The target is a chromosome partitioning protein from Cyanobacteriota.

Target sequence: MPQQVISIMANSGGVGKTTLTVNLAYQLAKKGKSVAMFGCDPNGSLTLFCGLDDPPPEKTLDYVLRSEFKGDYPLKPVWREHIKGVDACLGGLPLTNTTQRLVLDKRGAYLLADVLEDHPLPHDVVLIDCPGTIEQLHIAALSASTGVLITLKPEDKDLDAMAKLLEWISTTRSELRLKPAPEVIGIVPNGAKNRAMHRDNLGLSGIEGVIGLPEIMKQMEIPMFPTIKDGAYIANAAAAGLPLGLYRASDPSNQVYAKIAAAIIKEMT

Starting nanobody, numbered sequentially along its chain: QVQLVESGGGLVQAEGSLRLSCLVSGDISGVLEMGWYRQAPGKQREFVARILLGFKKTYADSVRGRFTISKDNSKKTLYLQMGSLQPEDTAVYYCRLASSGDYWGQGTQVTVSS

The predicted pose of the binder on its target:
Amino acid sequence: MPQQVISIMANSGGVGKTTLTVNLAYQLAKKGKSVAMFGCDPNGSLTLFCGLDDPPPEKTLDYVLRSEFKGDYPLKPVWREHIKGVDACLGGLPLTNTTQRLVLDKRGAYLLADVLEDHPLPHDVVLIDCPGTIEQLHIAALSASTGVLITLKPEDKDLDAMAKLLEWISTTRSELRLKPAPEVIGIVPNGAKNRAMHRDNLGLSGIEGVIGLPEIMKQMEIPMFPTIKDGAYIANAAAAGLPLGLYRASDPSNQVYAKIAAAIIKEMT
Amino acid sequence: QVQLVESGGGLVQAEGSLRLSCLVSGDISGVLEMGWYRQAPGKQREFVARILLGFKKTYADSVRGRFTISKDNSKKTLYLQMGSLQPEDTAVYYCRLASSGDYWGQGTQVTVSS
């Protein structure tokens, strides 16, 4: 039963990457899978969204990527009063030091992959919460990953950013000669509002001659998950340090997160 | 507003080459497809080549290996390099840009004589 290492990527700030990470982890755990979330973003919100306190700098992902690391992952249990099997290895500002080391180290692109190979985690799934825009940490995450999940707002600027990210993934996995090469397992449109631009980009306008993401993703052979609508409960859950499934179990967005989780589990069988 | 202007068409003998250009003006944010289509007399418009999401190139089976699509973002220009042309390639060639809207150029005539 192969471990899935999934990078959660975007190439635009504020598109719900960390929200997707925590809600996906919860849904995977509900399906009986153990999950480790890696906070691979110096400016990320994973600590807050998990309802955890900031760790000391030596108990972060920065330590995991140092030569001193001995396999003692600084894992924090998440939501343990509610669900078992979810842990987080937090990031934050100490990762600024990691970024510099990645540039200077001859194996910088492979540091995370090497660590996971040398010190295997027992979890069924590792979710890597990547930075909001392409940088050196994305290279390390991509190299360690079996798959990539991309999130974006259905806005023209974000479509352009996603196109650049897709090209970057294709080029980078080839240039690094990654074996097996991580695949894009899907696109998650997020933060959809009742706007003409969003409807057009999602292929929901009904206007002849207007094409959107579903047609293009089908031609690219990249799965597209159902759209997550913009909603106050998603943001409120994150601010409360809870996944949406615990904060508001009846919210229909939970079904989308569950569908993504099911797709990941299918790759394990 | 997006405008597309094709150029480079003309008369050419079989086995010859042509390069079509499509100059794009206006806002091109959110582009999903930039492509070439063609319509021969009495036939429906058909796909020739396209670039999806700015990087993935696909071709109709009838032109694979003979035509090459490319773009130059700094010049906002889409190209179609056509080689080993045959009389069956005779058509009006249209540039297409699909984003939140669907935009077509006026077309450029390509005529391949035997």

Every structure and outcome here is computed by a prediction model, and none rests on a binding measurement.

The first mutant carries L32A in the binder's CDR1, a replacement predicted to render the binder less sticky toward the target. L32 rests against the target's L159 and I216, both in helices, and against I211 and G212 in a loop. With alanine there, the model cannot place the binder with confidence, so there are no new contacts to inspect. Alanine is still nonpolar but has lost most of leucine's reach, and it probably leaves this greasy patch unfilled. The starting design remains the incumbent, the best design so far and the one on which the next mutant is built.

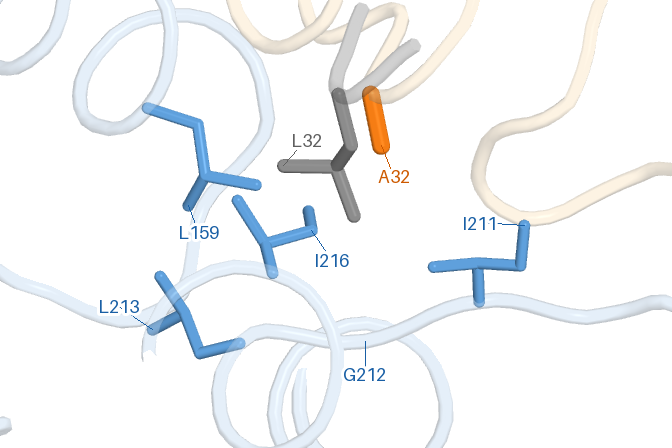
L32A is shown with the old side chain in gray, the new one in orange, and target residues L159, I211, G212, L213 and I216 in blue. These views use one predicted model apiece and draw its polar contacts as dashes; the text follows the consensus of the predictions, so the two can differ.

Our model estimates that E33W, at the next position in CDR1, diminishes binding. The binder's E33 only grazes the target's I211, and the tryptophan mutant has no reliable bound arrangement. A large aromatic ring beside an isoleucine could in principle add hydrophobic contact, but it needs room and a suitable angle. It may lack them here, though the contacts do not establish the cause. E33 stays.

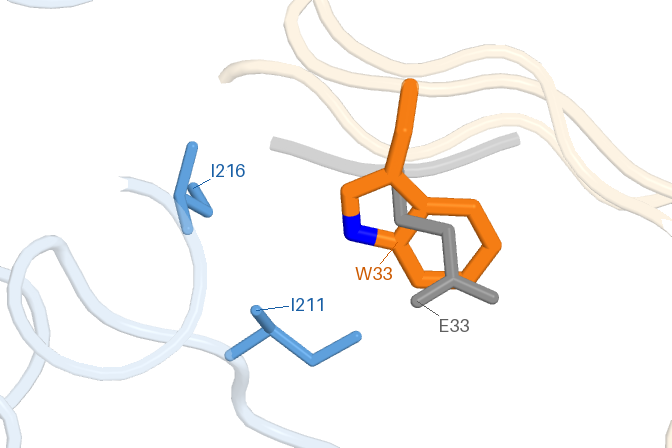
E33W is shown near target residues I211 and I216.

Probably, L32I leaves the binder holding the target less tightly. Leucine's contacts with the target's L159, I211, G212 and I216 again give way to an uncertain placement. Isoleucine has the same size as leucine and is similarly hydrophobic, but it branches one carbon closer to the backbone. Taken together with L32A, this suggests that the site depends on leucine's shape as well as its nonpolar bulk. The incumbent keeps L32.

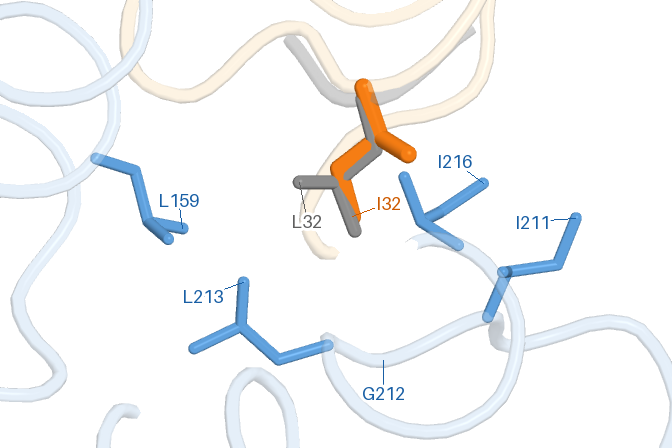
L32I is shown among target residues L159, I211, G212, L213 and I216.

If the binder is given L52P in CDR2, it will likely bind the target worse. L52 lies against the target's M220, whereas the proline mutant cannot be positioned convincingly. Proline shortens the nonpolar side chain, restricts the backbone and removes an amide hydrogen. It could therefore cost the contact with M220 and also distort the loop that presents the binder's L53 and F55 to the target. The replacement is dropped.

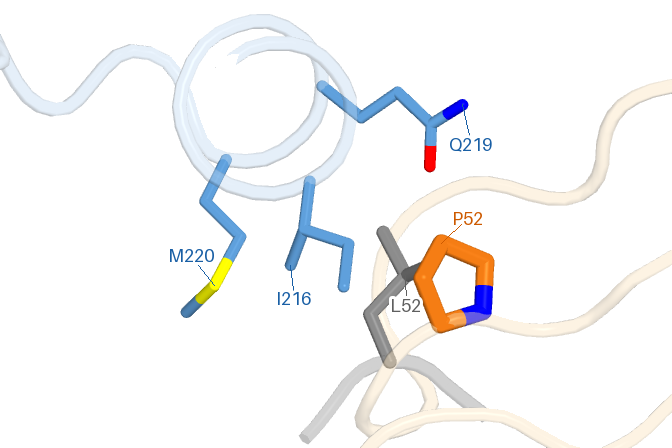
L52P is shown beside target residues I216, Q219 and M220.

For K56F, also in CDR2, the predicted call is better. Both the old lysine and the new phenylalanine touch the target's M220. Lysine offers a flexible chain with a charged tip, while phenylalanine offers a flat, nonpolar face, which is plausibly a better partner for methionine's sulfur-containing side chain.

The surrounding contacts shift as well. The binder's L52 gains the target's I216, while L32 loses L159 and L53 loses M162. The benefit may thus come partly from a small reseating of the binder. The K56F mutant becomes the incumbent.

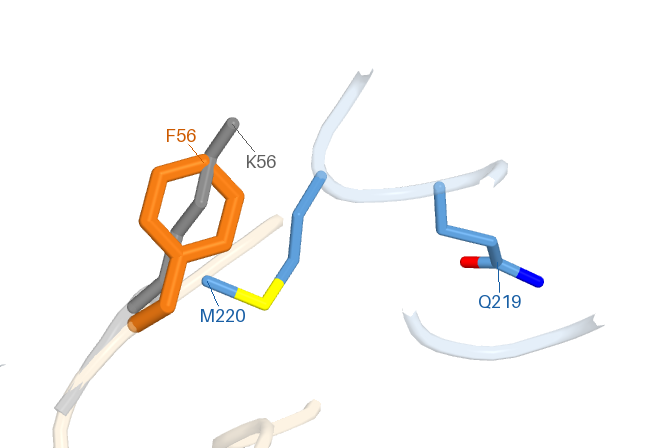
K56F is shown beside target residues Q219 and M220.

In the model, F55Y renders the binder far less sticky toward the target. The CDR2 residue F55 nestles against the target's helical residues L166, E167 and M220, and with tyrosine no dependable complex emerges. The only chemical difference is a hydroxyl at the tip of the ring. That group needs extra space and, if buried, a hydrogen-bonding partner, so a reasonable inference is that the site fits the bare ring closely. F55 is retained.

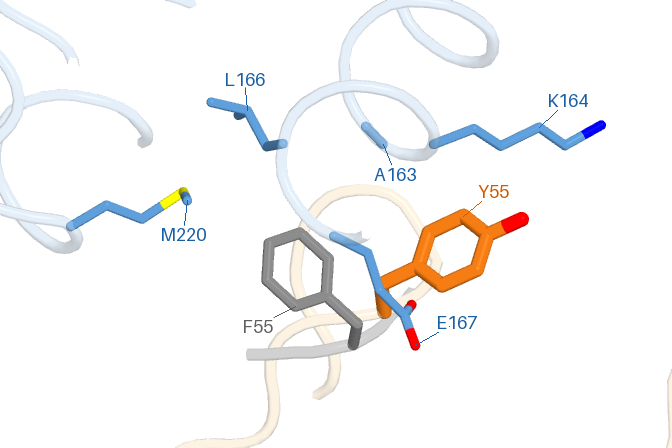
F55Y is shown with target residues A163, K164, L166, E167 and M220.

Our model estimates that G30E in CDR1 sharply diminishes binding. In the incumbent, the backbone of G30 forms a hydrogen bond with the target's D160. The glutamate mutant leaves the model unsure where the binder sits. Glycine's lack of a side chain probably lets the loop approach closely and take the shape that this bond requires. Glutamate adds bulk and also brings a negative charge toward the target's acidic D156 and D160. The incumbent is unchanged.

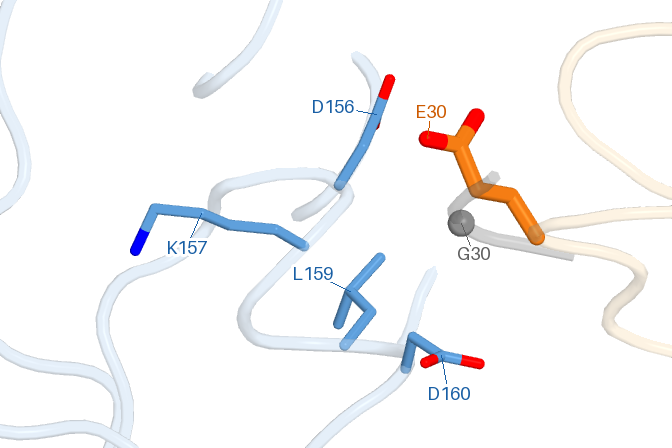
G30E is shown near target residues D156, K157, L159 and D160.

Probably, S100R in CDR3 leaves the binder gripping the target more tightly. The small serine only brushes the target's D156, D200, N201 and V210. Arginine forms salt bridges with D156 and D200 and lies along M197, D200 and N201. Its long side chain can cross a gap that serine cannot, and its broad, positively charged guanidinium group suits a site flanked by aspartates. Charge pairing and closer packing probably both contribute. The new incumbent carries K56F and S100R.

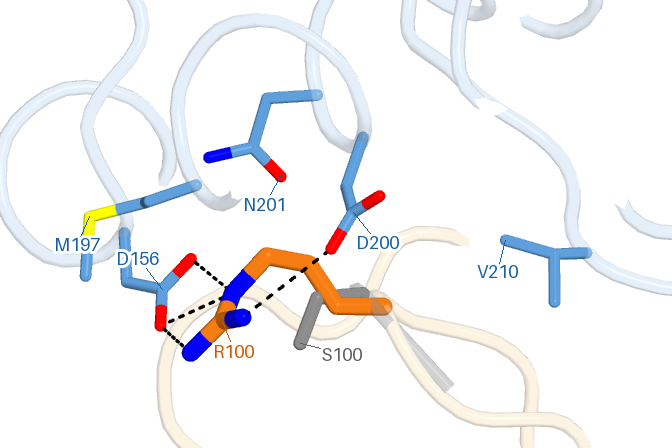
S100R is shown with target residues D156, M197, D200, N201 and V210.

If the binder is given S99R, one position earlier in CDR3, it will likely bind the target better. S99 has only glancing contact with the target's loop residues V210 and I211, whereas R99 reaches D156 and forms a salt bridge. Adjacent arginines can repel each other, but this part of the target appears acidic enough to accommodate both. As at position 100, a residue that was doing little at the interface gains a charged partner. S99R joins K56F and S100R in the incumbent.

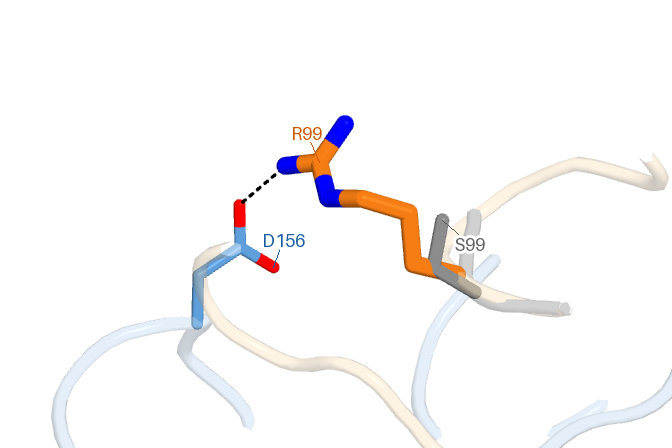
S99R is shown with target residue D156.

For R100K, the predicted call is far worse. In the incumbent, R100 forms salt bridges with the target's D156 and D200 and fits closely against those residues, M197 and N201. Lysine preserves only the salt bridge with D156. Its charge is the same as arginine's, but its compact amino group reaches less far and offers hydrogen bonds in fewer directions. Positive charge alone therefore seems insufficient, and arginine's length and flat, branched end appear to matter. R100 stays.

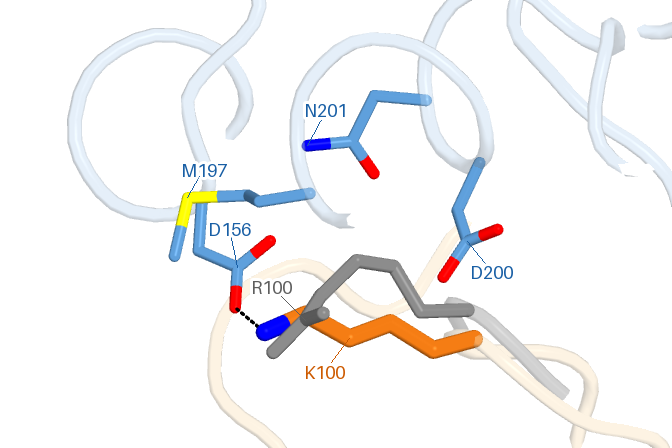
R100K is shown with target residues D156, M197, D200 and N201.

G101H, further along CDR3, is expected to render the binder less sticky toward the target. G101 sits at the fringe of the target's V210, and histidine, despite its size, only skims G209 and V210. Meanwhile the binder's R100 loses its close packing against D156. The added ring seems to gain little for itself while disturbing a useful neighbour, perhaps because glycine's flexibility helps the loop position that arginine. The incumbent keeps G101.

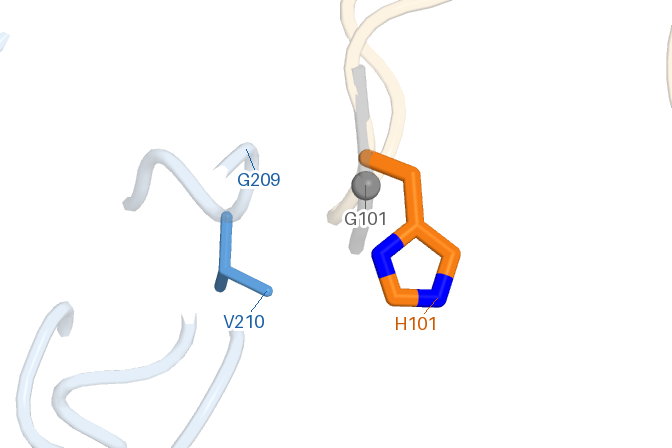
G101H is shown beside target residues G209 and V210.

Our model estimates that R100S, which restores the original serine while keeping R99, greatly diminishes binding. Serine touches the target's D200, but the salt bridges from this position to D156 and D200 disappear, along with the contacts to M197 and N201. A reversion like this shows whether an earlier replacement still matters after its surroundings have changed. Here R99 apparently cannot stand in for R100, which fits the idea that position 100 needs both reach and charge. Both arginines remain in the incumbent.

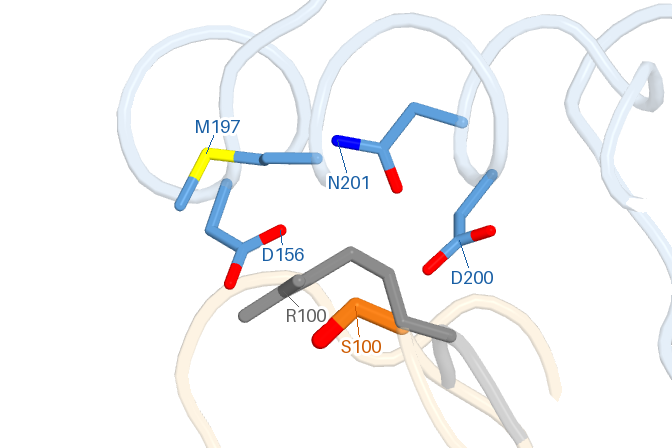
R100S is shown with target residues D156, M197, D200 and N201.

Probably, F55M in CDR2 leaves the binder holding the target much less tightly. Phenylalanine touches the target's L166, E167 and M220, while methionine keeps only E167. Elsewhere, the binder's L52 loses contact with M220, and R100 in CDR3 loses its salt bridge with D200. Methionine is hydrophobic, but it is slimmer and more flexible than an aromatic ring. Together with F55Y, this suggests that a rigid, fully nonpolar ring fits the site and helps seat the rest of the binder. F55 is kept.

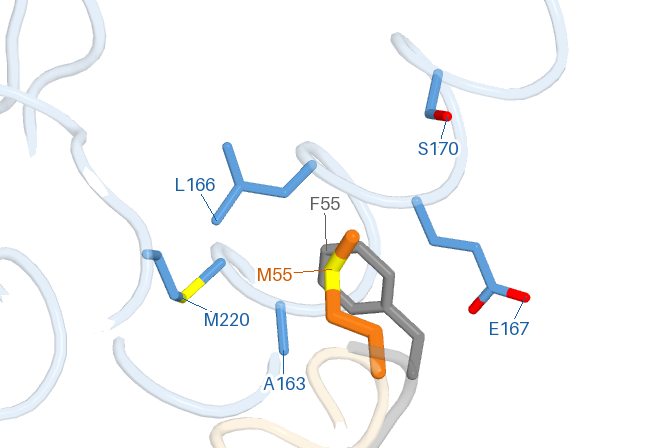
F55M is shown with target residues A163, L166, E167, S170 and M220.

If the binder is given G30P in CDR1, it will likely bind the target far worse. Proline makes contact with the target's D156 and L159, but it has no amide hydrogen to donate, and glycine's backbone hydrogen bond with D160 is lost. The binder's S29 picks up a hydrogen bond with D160 instead, while R100 loses its packing against D156, M197 and N201. As with G30E, a side chain at this position seems to interfere with the close approach that glycine allows, and the new contacts do not make up for it. G30 stays.

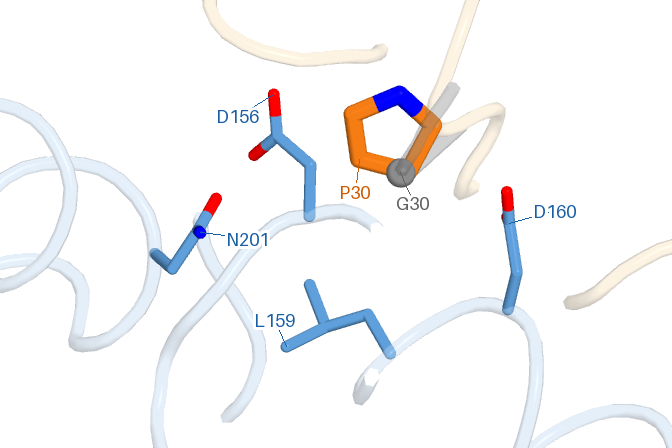
G30P is shown near target residues D156, L159, D160 and N201.

The best design overall carries K56F, S99R and S100R. It is predicted to bind far better than the starting nanobody, and its interface is modelled with confidence.

Final sequence: QVQLVESGGGLVQAEGSLRLSCLVSGDISGVLEMGWYRQAPGKQREFVARILLGFFKTYADSVRGRFTISKDNSKKTLYLQMGSLQPEDTAVYYCRLARRGDYWGQGTQVTVSS

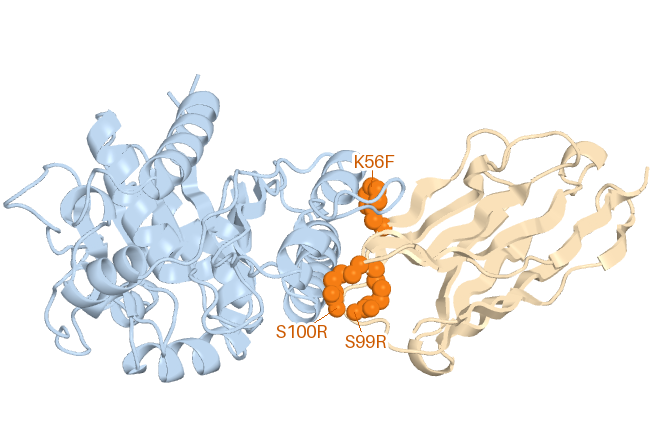
The whole final complex is shown with the target in pale blue, the binder in pale orange, and the side chains that differ from the start as orange spheres.

Against this target, the predictions favor a binder that covers a hydrophobic surface with well-fitted nonpolar side chains and meets the nearby aspartates with arginines. On the hydrophobic side, they favor leucine at binder position 32 for the target's I211, G212 and I216, and leucine at 52 for I216, Q219 and M220. Phenylalanine suits position 55, against L166, E167 and M220, and position 56, against M220. The binder's L53 also contacts A163, I216 and M220, A98 touches I211, and R50 forms a hydrogen bond with Q219, but no mutant tests these positions.

On the acidic side, the predictions favor arginine at binder position 99 for the target's D156, and especially at 100, where it spans D156 and D200 and lies against M197 and N201. Glycine is preferred at 30, where the backbone bonds to D160, and at 101, beside the key arginine.

The predictions weigh against adding side chains at those glycines, and against tryptophan at 33 or proline at 52. They also discourage shrinking the main contact residues, or assuming that a similar side chain will serve: isoleucine for L32, tyrosine or methionine for F55, and lysine for R100 are all expected to weaken binding.